A binder for this site has to cover leucine and isoleucine side chains displayed on helices, while accommodating the polar and charged residues around them. Burying hydrocarbon is generally favorable, but stripping water from a charge is costly unless a partner replaces it. The target is a KEOPS complex Pcc1-like subunit from unclassified Candidatus Nanohaloarchaea, and the binder is a 123-residue nanobody.

Target sequence: MKSEVKIETRQPESLKQILDQSLETSGPVKHRLTQNKESVTVNTETETLGQLRGCTDTVFRLATLSKKILER

Starting nanobody: EVQLLESGGGEVQPGGSLRLSCAASGFTVSEYPMSWYRQAPGKQREWVSVILPNGGTVYAESVKGRFTISRDNAKNTLYLQMSSLRAEDTAVYYCVRFGYDEDSPPGSVIEYWGQGTLVTVKP

Backbone model:
Amino acid sequence: MKSEVKIETRQPESLKQILDQSLETSGPVKHRLTQNKESVTVNTETETLGQLRGCTDTVFRLATLSKKILER
Amino acid sequence: EVQLLESGGGEVQPGGSLRLSCAASGFTVSEYPMSWYRQAPGKQREWVSVILPNGGTVYAESVKGRFTISRDNAKNTLYLQMSSLRAEDTAVYYCVRFGYDEDSPPGSVIEYWGQGTLVTVKP
Repeated sequence: MKSEVKIETRQPESLKQILDQSLETSGPVKHRLTQNKESVTVNTETETLGQLRGCTDTVFRLATLSKKILER
Repeated sequence: EVQLLESGGGEVQPGGSLRLSCAASGFTVSEYPMSWYRQAPGKQREWVSVILPNGGTVYAESVKGRFTISRDNAKNTLYLQMSSLRAEDTAVYYCVRFGYDEDSPPGSVIEYWGQGTLVTVKP
């Protein structure tokens, strides 16, 4: 099961570092972060749809928090 | 009541060092993302660094390699060790706690700010 979340930012390097350290990648849950010029993309892979929903919600929560920190 | 009290600011020569402290009360510093910001006279506020609950640290490019964010959980205090200071580091430095407010709509991030401490790097 897969999701892709693109997060627009003026500080993609810092955002990726915050998310890399905040997101857990263990067991059946895998996150892959790709830095672009004005964004960070989070690709999430899980075994079940329920896991994907929960992990993707965590990505949204952490992205919201991280953007507030960086863009405050 | 959440309170943040910065200290340790002062005057220093270029190349010098200072350690800023932020004494926290009303919450546990290790449970929240904690940040330093700074604002130079006539400029917009700038994010400096963050320490995450798991201990991970992230720095703005302008301070990377010169500043170190840390915390002492026994003293419930956040620190910013500044070294190789430059004139452009002159600013008021603010300690900030981030978090979610359980009583607000989802996606709302709450911030608590200290009063600030002045760092002046003189030529």

Every structure and outcome here is computed, and none comes from a binding experiment. Residues are numbered sequentially along each chain, not by an antibody scheme. Each design is made from and compared with the reference, the best sequence so far, initially the starting nanobody.

The first design is G107->P + E111->Y, both in the binder's CDR3 loop. G107 grazes target T64, while E111 forms a salt bridge with target R72. Predicted binding moves downward. P107 only brushes target R61, and Y111 finds no lasting partner. Losing the charge pair is a likely cost, despite a new one between binder E102 and target R61, though proline may also constrain the loop.

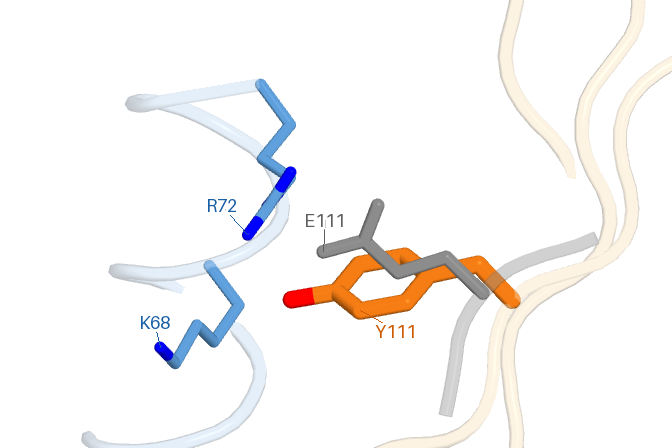
E111->Y near target K68 and R72, with the old side chain gray, the new one orange and target residues blue. The close-ups each come from a single predicted structure, whose polar contacts are dashed; the text follows the consensus of the predictions, so the two can differ.

F98->Y + V109->A changes two CDR3 residues: F98 lies against target L65 and I69, and V109 against target T64, L65 and K68. For this binder, the predicted association is strongly disfavored relative to the reference. No reliable placement emerges. Adding a hydroxyl to a nonpolar contact while trimming its neighbor plausibly spoils the packing.

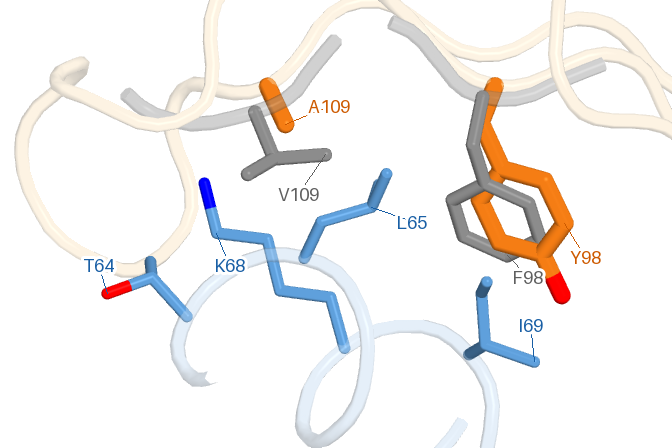
F98->Y + V109->A beside target T64, L65, K68 and I69.

In S35->G + V58->T, the CDR1 serine skims target I69, and the CDR2 valine rests on target S14, Q17 and I18. The variant's modelled hold is far weaker, and its position is uncertain. Threonine is shaped like valine but may bury a hydroxyl unfavorably, while glycine may loosen the backbone.

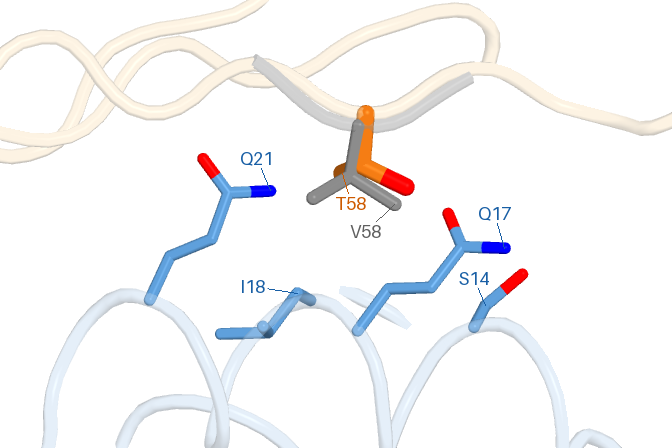
V58->T, laid onto the earlier design's pose, with target S14, Q17, I18 and Q21.

F98->Q + Y100->S replaces two rings touching target L65. F98 also meets target I69, while Y100 lies along target R61 and hydrogen bonds to its backbone. With this pair engineered in, the target is expected to find the binder a looser partner. Q98 retains target I69, but S100 makes no persistent contact, suggesting that these polar residues cover too little of the helix.

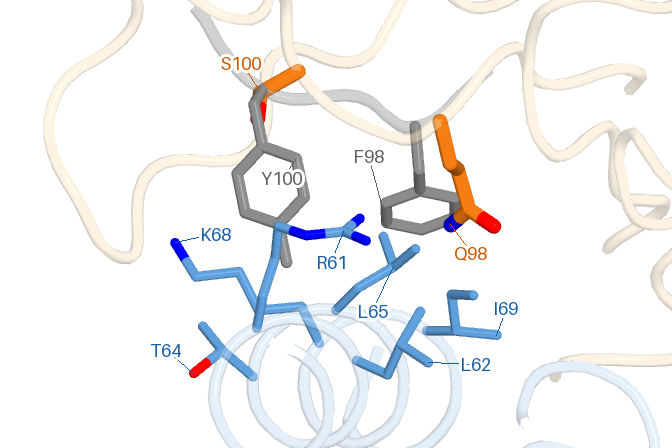
F98->Q + Y100->S facing target R61, L65 and I69.

Y100->L + E111->Y alters the binder's contacts with target R61 and L65 at one position and target R72 at the other. Provided both substitutions are present, the hold is predicted to loosen greatly. The complex has no dependable geometry. Leucine cannot make tyrosine's hydrogen bond, nor tyrosine glutamate's salt bridge, so CDR3 may lose both anchors.

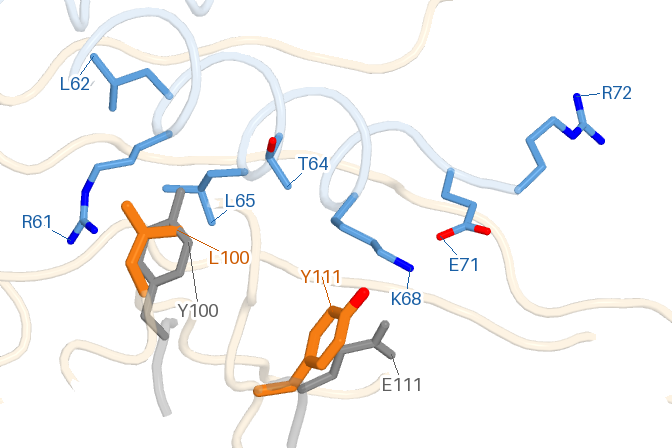
Y100->L + E111->Y along target R61, L65, K68 and R72.

Y59->D changes a CDR2 residue that only brushes target S14. Predicted binding shows essentially no movement, and the reference stays. D59 is just as marginal, which probably explains why such different chemistry is tolerated.

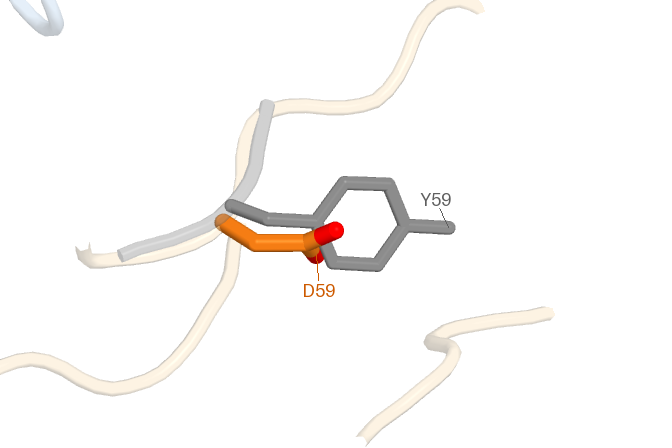
Y59->D, with no target residue close enough to be drawn.

L52->Y + Y100->P replaces a CDR2 leucine touching target I18 and Q21, together with the tyrosine on target R61 and L65. The computed association is strongly disfavored, with no trustworthy arrangement to inspect. The larger residue at 52 could crowd the helix, while proline removes a hydrogen bond donor and could distort CDR3.

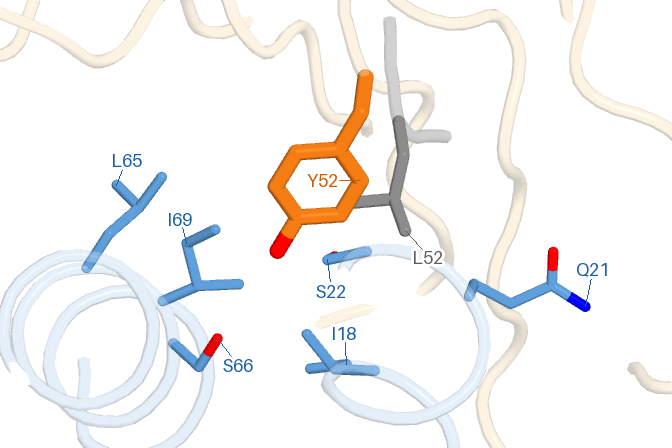
L52->Y among target I18, Q21, S22, L65 and I69.

In P33->Q + N54->H, the CDR1 proline contacts target L65, and the CDR2 asparagine hydrogen bonds to the backbone of target Q21. The modelled hold is about unchanged, so neither substitution is kept. Q33 reaches target L65 and I69, and H54 bonds to target E24 instead, while binder V50 loses target I69. The gains and losses may cancel.

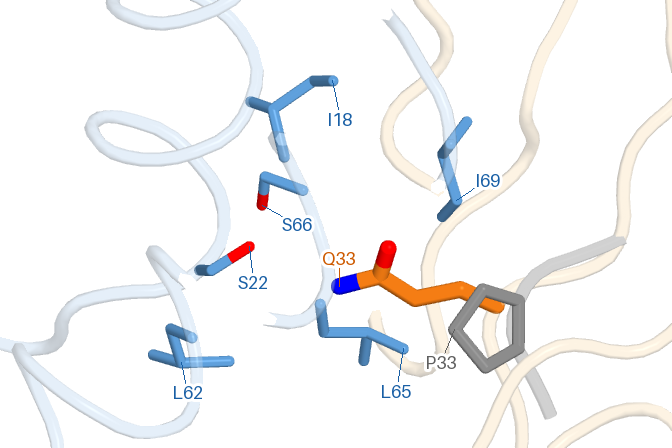
P33->Q near target L62, L65 and I69.

V58->F + F98->W enlarges the valine on target S14, Q17 and I18 and the phenylalanine on target L65 and I69. The target is predicted to find this binder a looser partner. F58 trades target S14 for Q21, and W98 adds target K68 and R72. However, binder W47 loses target S14 and I69, and binder V50 loses target I18. The added bulk may prop neighboring residues away from the surface.

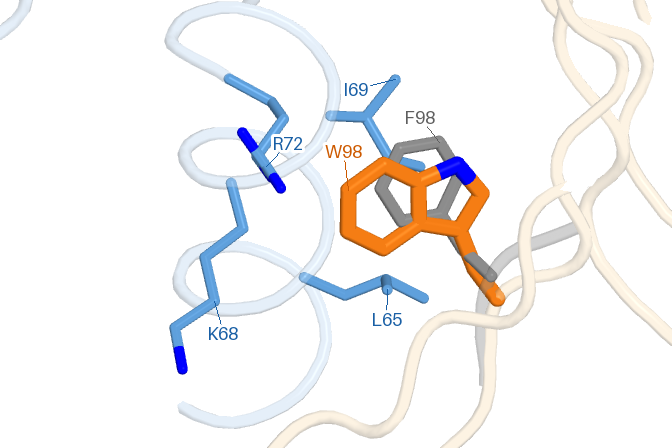
F98->W beside target L65, K68, I69 and R72.

P33->F replaces the proline resting on target L65. Provided it is present, the hold is predicted to tighten, and this design becomes the reference. F33 spans target L62, L65 and I69, although binder V50 and L52 lose target I69 and I18, respectively. A broad nonpolar ring probably suits this patch, reaching a leucine that neither proline nor glutamine engages.

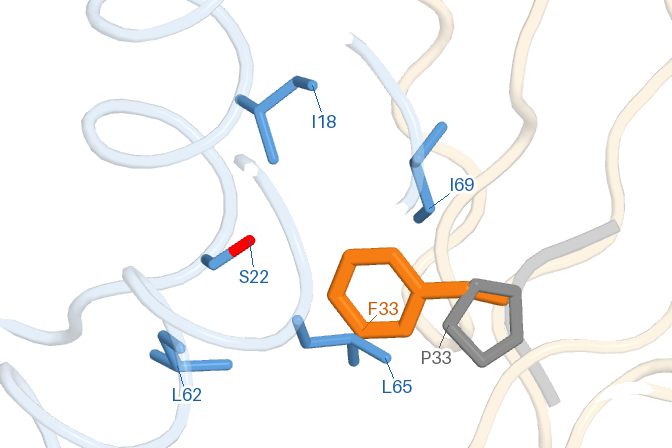
P33->F with target I18, S22, L62, L65 and I69.

Next comes F98->M + P106->I. In the current reference, F98 contacts target K68 and I69, while P106 in CDR3 has no regular partner. Predicted binding moves upward, and both substitutions join the reference. M98 keeps those contacts and adds target R72, while I106 stays off the target. Flexible methionine may fit better along the hydrocarbon stems of lysine and arginine, but removing proline could also help the loop settle.

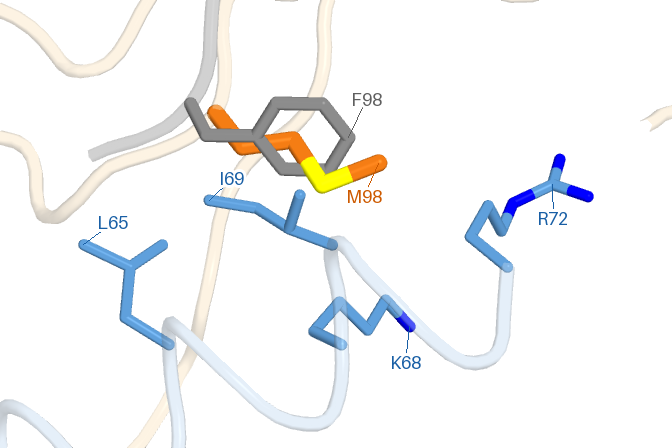
F98->M near target L65, K68, I69 and R72.

F33->L + G56->I changes the ring on target L62, L65 and I69 and a CDR2 glycine grazing target Q21. The computed association is strongly disfavored relative to the reference. L33 no longer reaches target L62. I56 presses on target Q21, while binder T57 loses its backbone hydrogen bond to that residue and binder V58 loses target I18. Reduced coverage and a shifted CDR2 may both contribute.

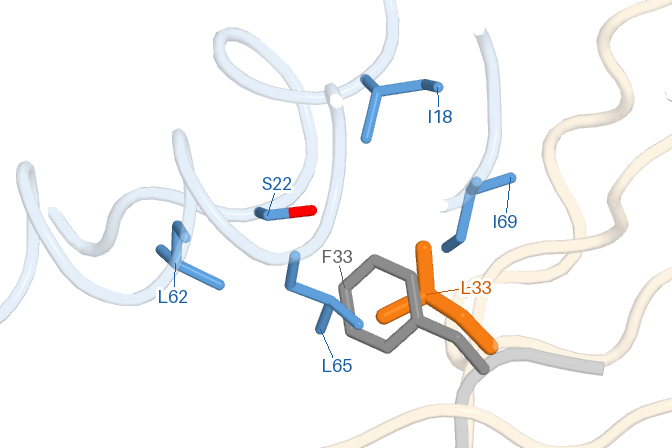
F33->L facing target L62, L65 and I69.

V58->S + V109->K replaces one valine on target Q17 and I18 and another on target L65 and K68. In this variant, the predicted hold is far weaker, and the binder cannot be placed with confidence. Serine offers less nonpolar surface, and lysine may be repelled by target K68.

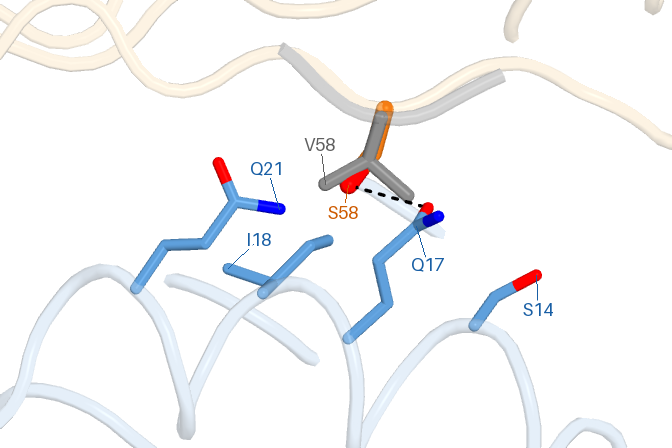
V58->S beside target S14, Q17, I18 and Q21.

G56->L changes only the glycine that skims target Q21. With it engineered in, the binder is expected to be a looser partner. L56 meets target Q17 and Q21, but packing shifts elsewhere: binder F33 trades target L62 for I18, and binder W47 and V50 lose target S14 and I18, respectively. As with isoleucine, bulk here seems to disturb the wider fit.

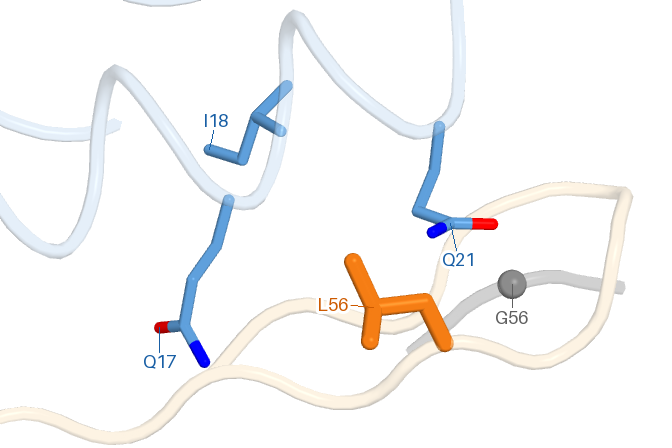
G56->L near target Q17, I18 and Q21.

S104->G removes a CDR3 side chain with no consistent target contact. With it present, the modelled hold stays about level, and the reference is retained. The backbones of binder G104 and D101 bond to target R61, while binder T57 and Y100 lose their hydrogen bonds to the target. This looks like an even exchange.

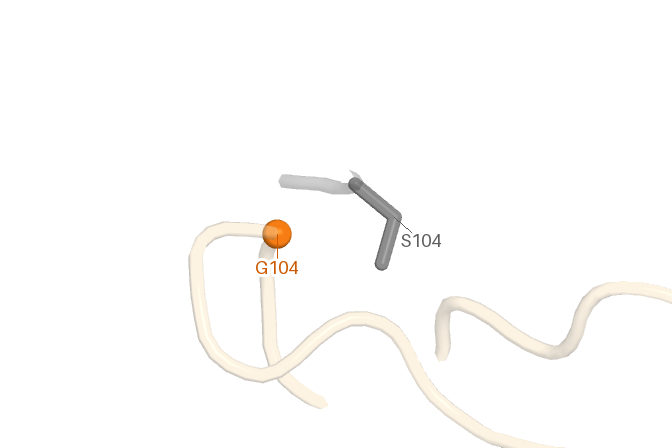
S104->G, with the old binder laid onto the new pose and no target residue close enough to be drawn.

In L52->Y + M98->G, the leucine now touches target Q21 and S22, and the methionine target K68, I69 and R72. Predicted binding falls sharply, leaving no credible pose. Glycine removes a central side chain, a likely cost. Tyrosine at 52 again accompanies a large drop, but its own share cannot be separated.

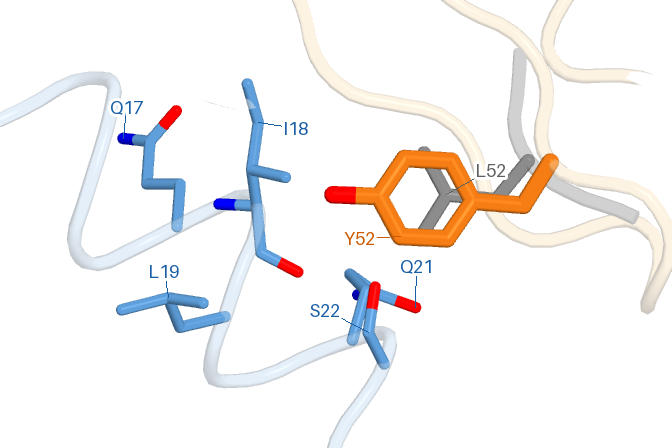
L52->Y among target Q17, I18, Q21 and S22.

E111->D shortens the acid that forms salt bridges with target K68 and R72. For this binder, the predicted association is disfavored relative to the reference. D111 pairs with target R72 but loses K68. Because the charge is conserved, the result suggests that glutamate's extra methylene supplies the reach needed to serve both.

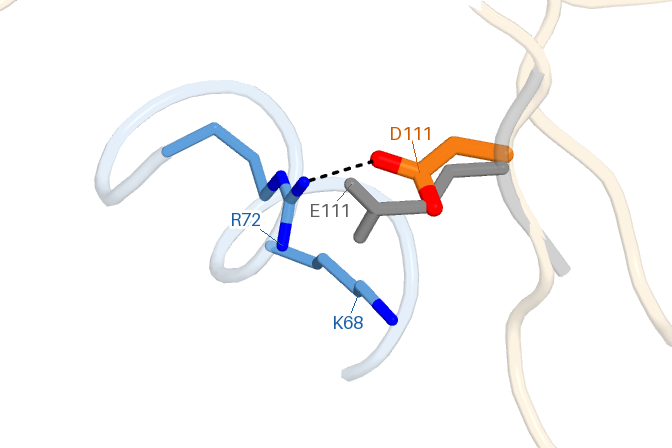
E111->D beside target K68 and R72.

S35->V + G99->T changes residues in CDR1 and CDR3 that only graze target I69 and L65, respectively. The variant's modelled hold is stronger, and it becomes the reference. V35 now packs against target I69, as does binder Y37, while T99 remains peripheral. Binder W47 loses target I69 but gains a hydrogen bond to target Q11. Valine plausibly fills a nonpolar gap, though threonine may also help by stiffening the loop.

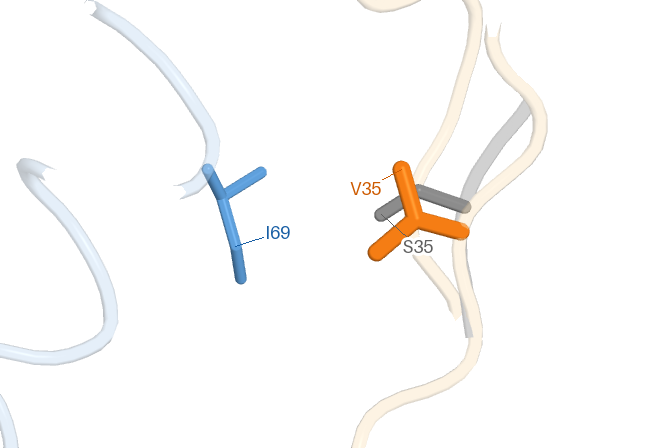
S35->V next to target I69.

M98->Y + Y100->R replaces the methionine now on target K68 and I69 and the tyrosine on target R61 and T64. The target is predicted to find this binder a looser partner. Y98 adds target L65, but binder Y37 and V50 lose target I69, and R100 puts a positive charge beside target R61. Crowding and repulsion are both reasonable explanations.

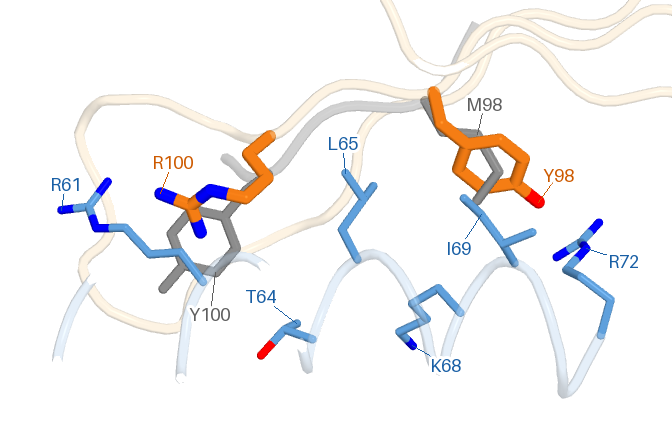
M98->Y + Y100->R along target R61, T64, L65, K68 and I69.

The best design overall carries P33->F + S35->V + F98->M + G99->T + P106->I. It is predicted to bind far better than the starting nanobody, and its interface is modelled with confidence.

Final sequence: EVQLLESGGGEVQPGGSLRLSCAASGFTVSEYFMVWYRQAPGKQREWVSVILPNGGTVYAESVKGRFTISRDNAKNTLYLQMSSLRAEDTAVYYCVRMTYDEDSPIGSVIEYWGQGTLVTVKP

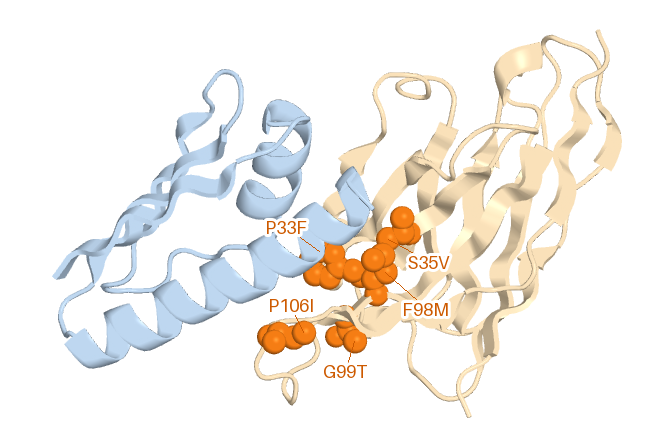
The whole final complex, with the target pale blue, the binder pale orange and the side chains that differ from the start as orange spheres.

The predictions favor a closely fitted nonpolar cover for target L62, L65 and I69. Phenylalanine at binder position 33 has the clearest support, since it helps on its own. Binder V35, Y37, V50 and M98 join it around target I69, although V35 and M98 each arrive with a companion substitution and cannot take sole credit. On the flanks, the favored binder keeps V58 on target Q17 and I18, L52 on target Q21 and S22, and V109 on target T64, L65 and K68.

At the polar rim, the predictions favor an acid long enough to reach target K68 and R72, as binder E111 does. The best design also meets target R61 with Y100 and E102, and hydrogen bonds to target Q21 through N54 and T57. The predictions argue against shortening E111 or putting a bulky side chain at binder position 56. Less directly, through paired substitutions, they discourage larger rings at 52, 58 and 98, small or polar replacements for the packing residues at 58, 98, 100 and 109, and positive charges facing the target's basic residues.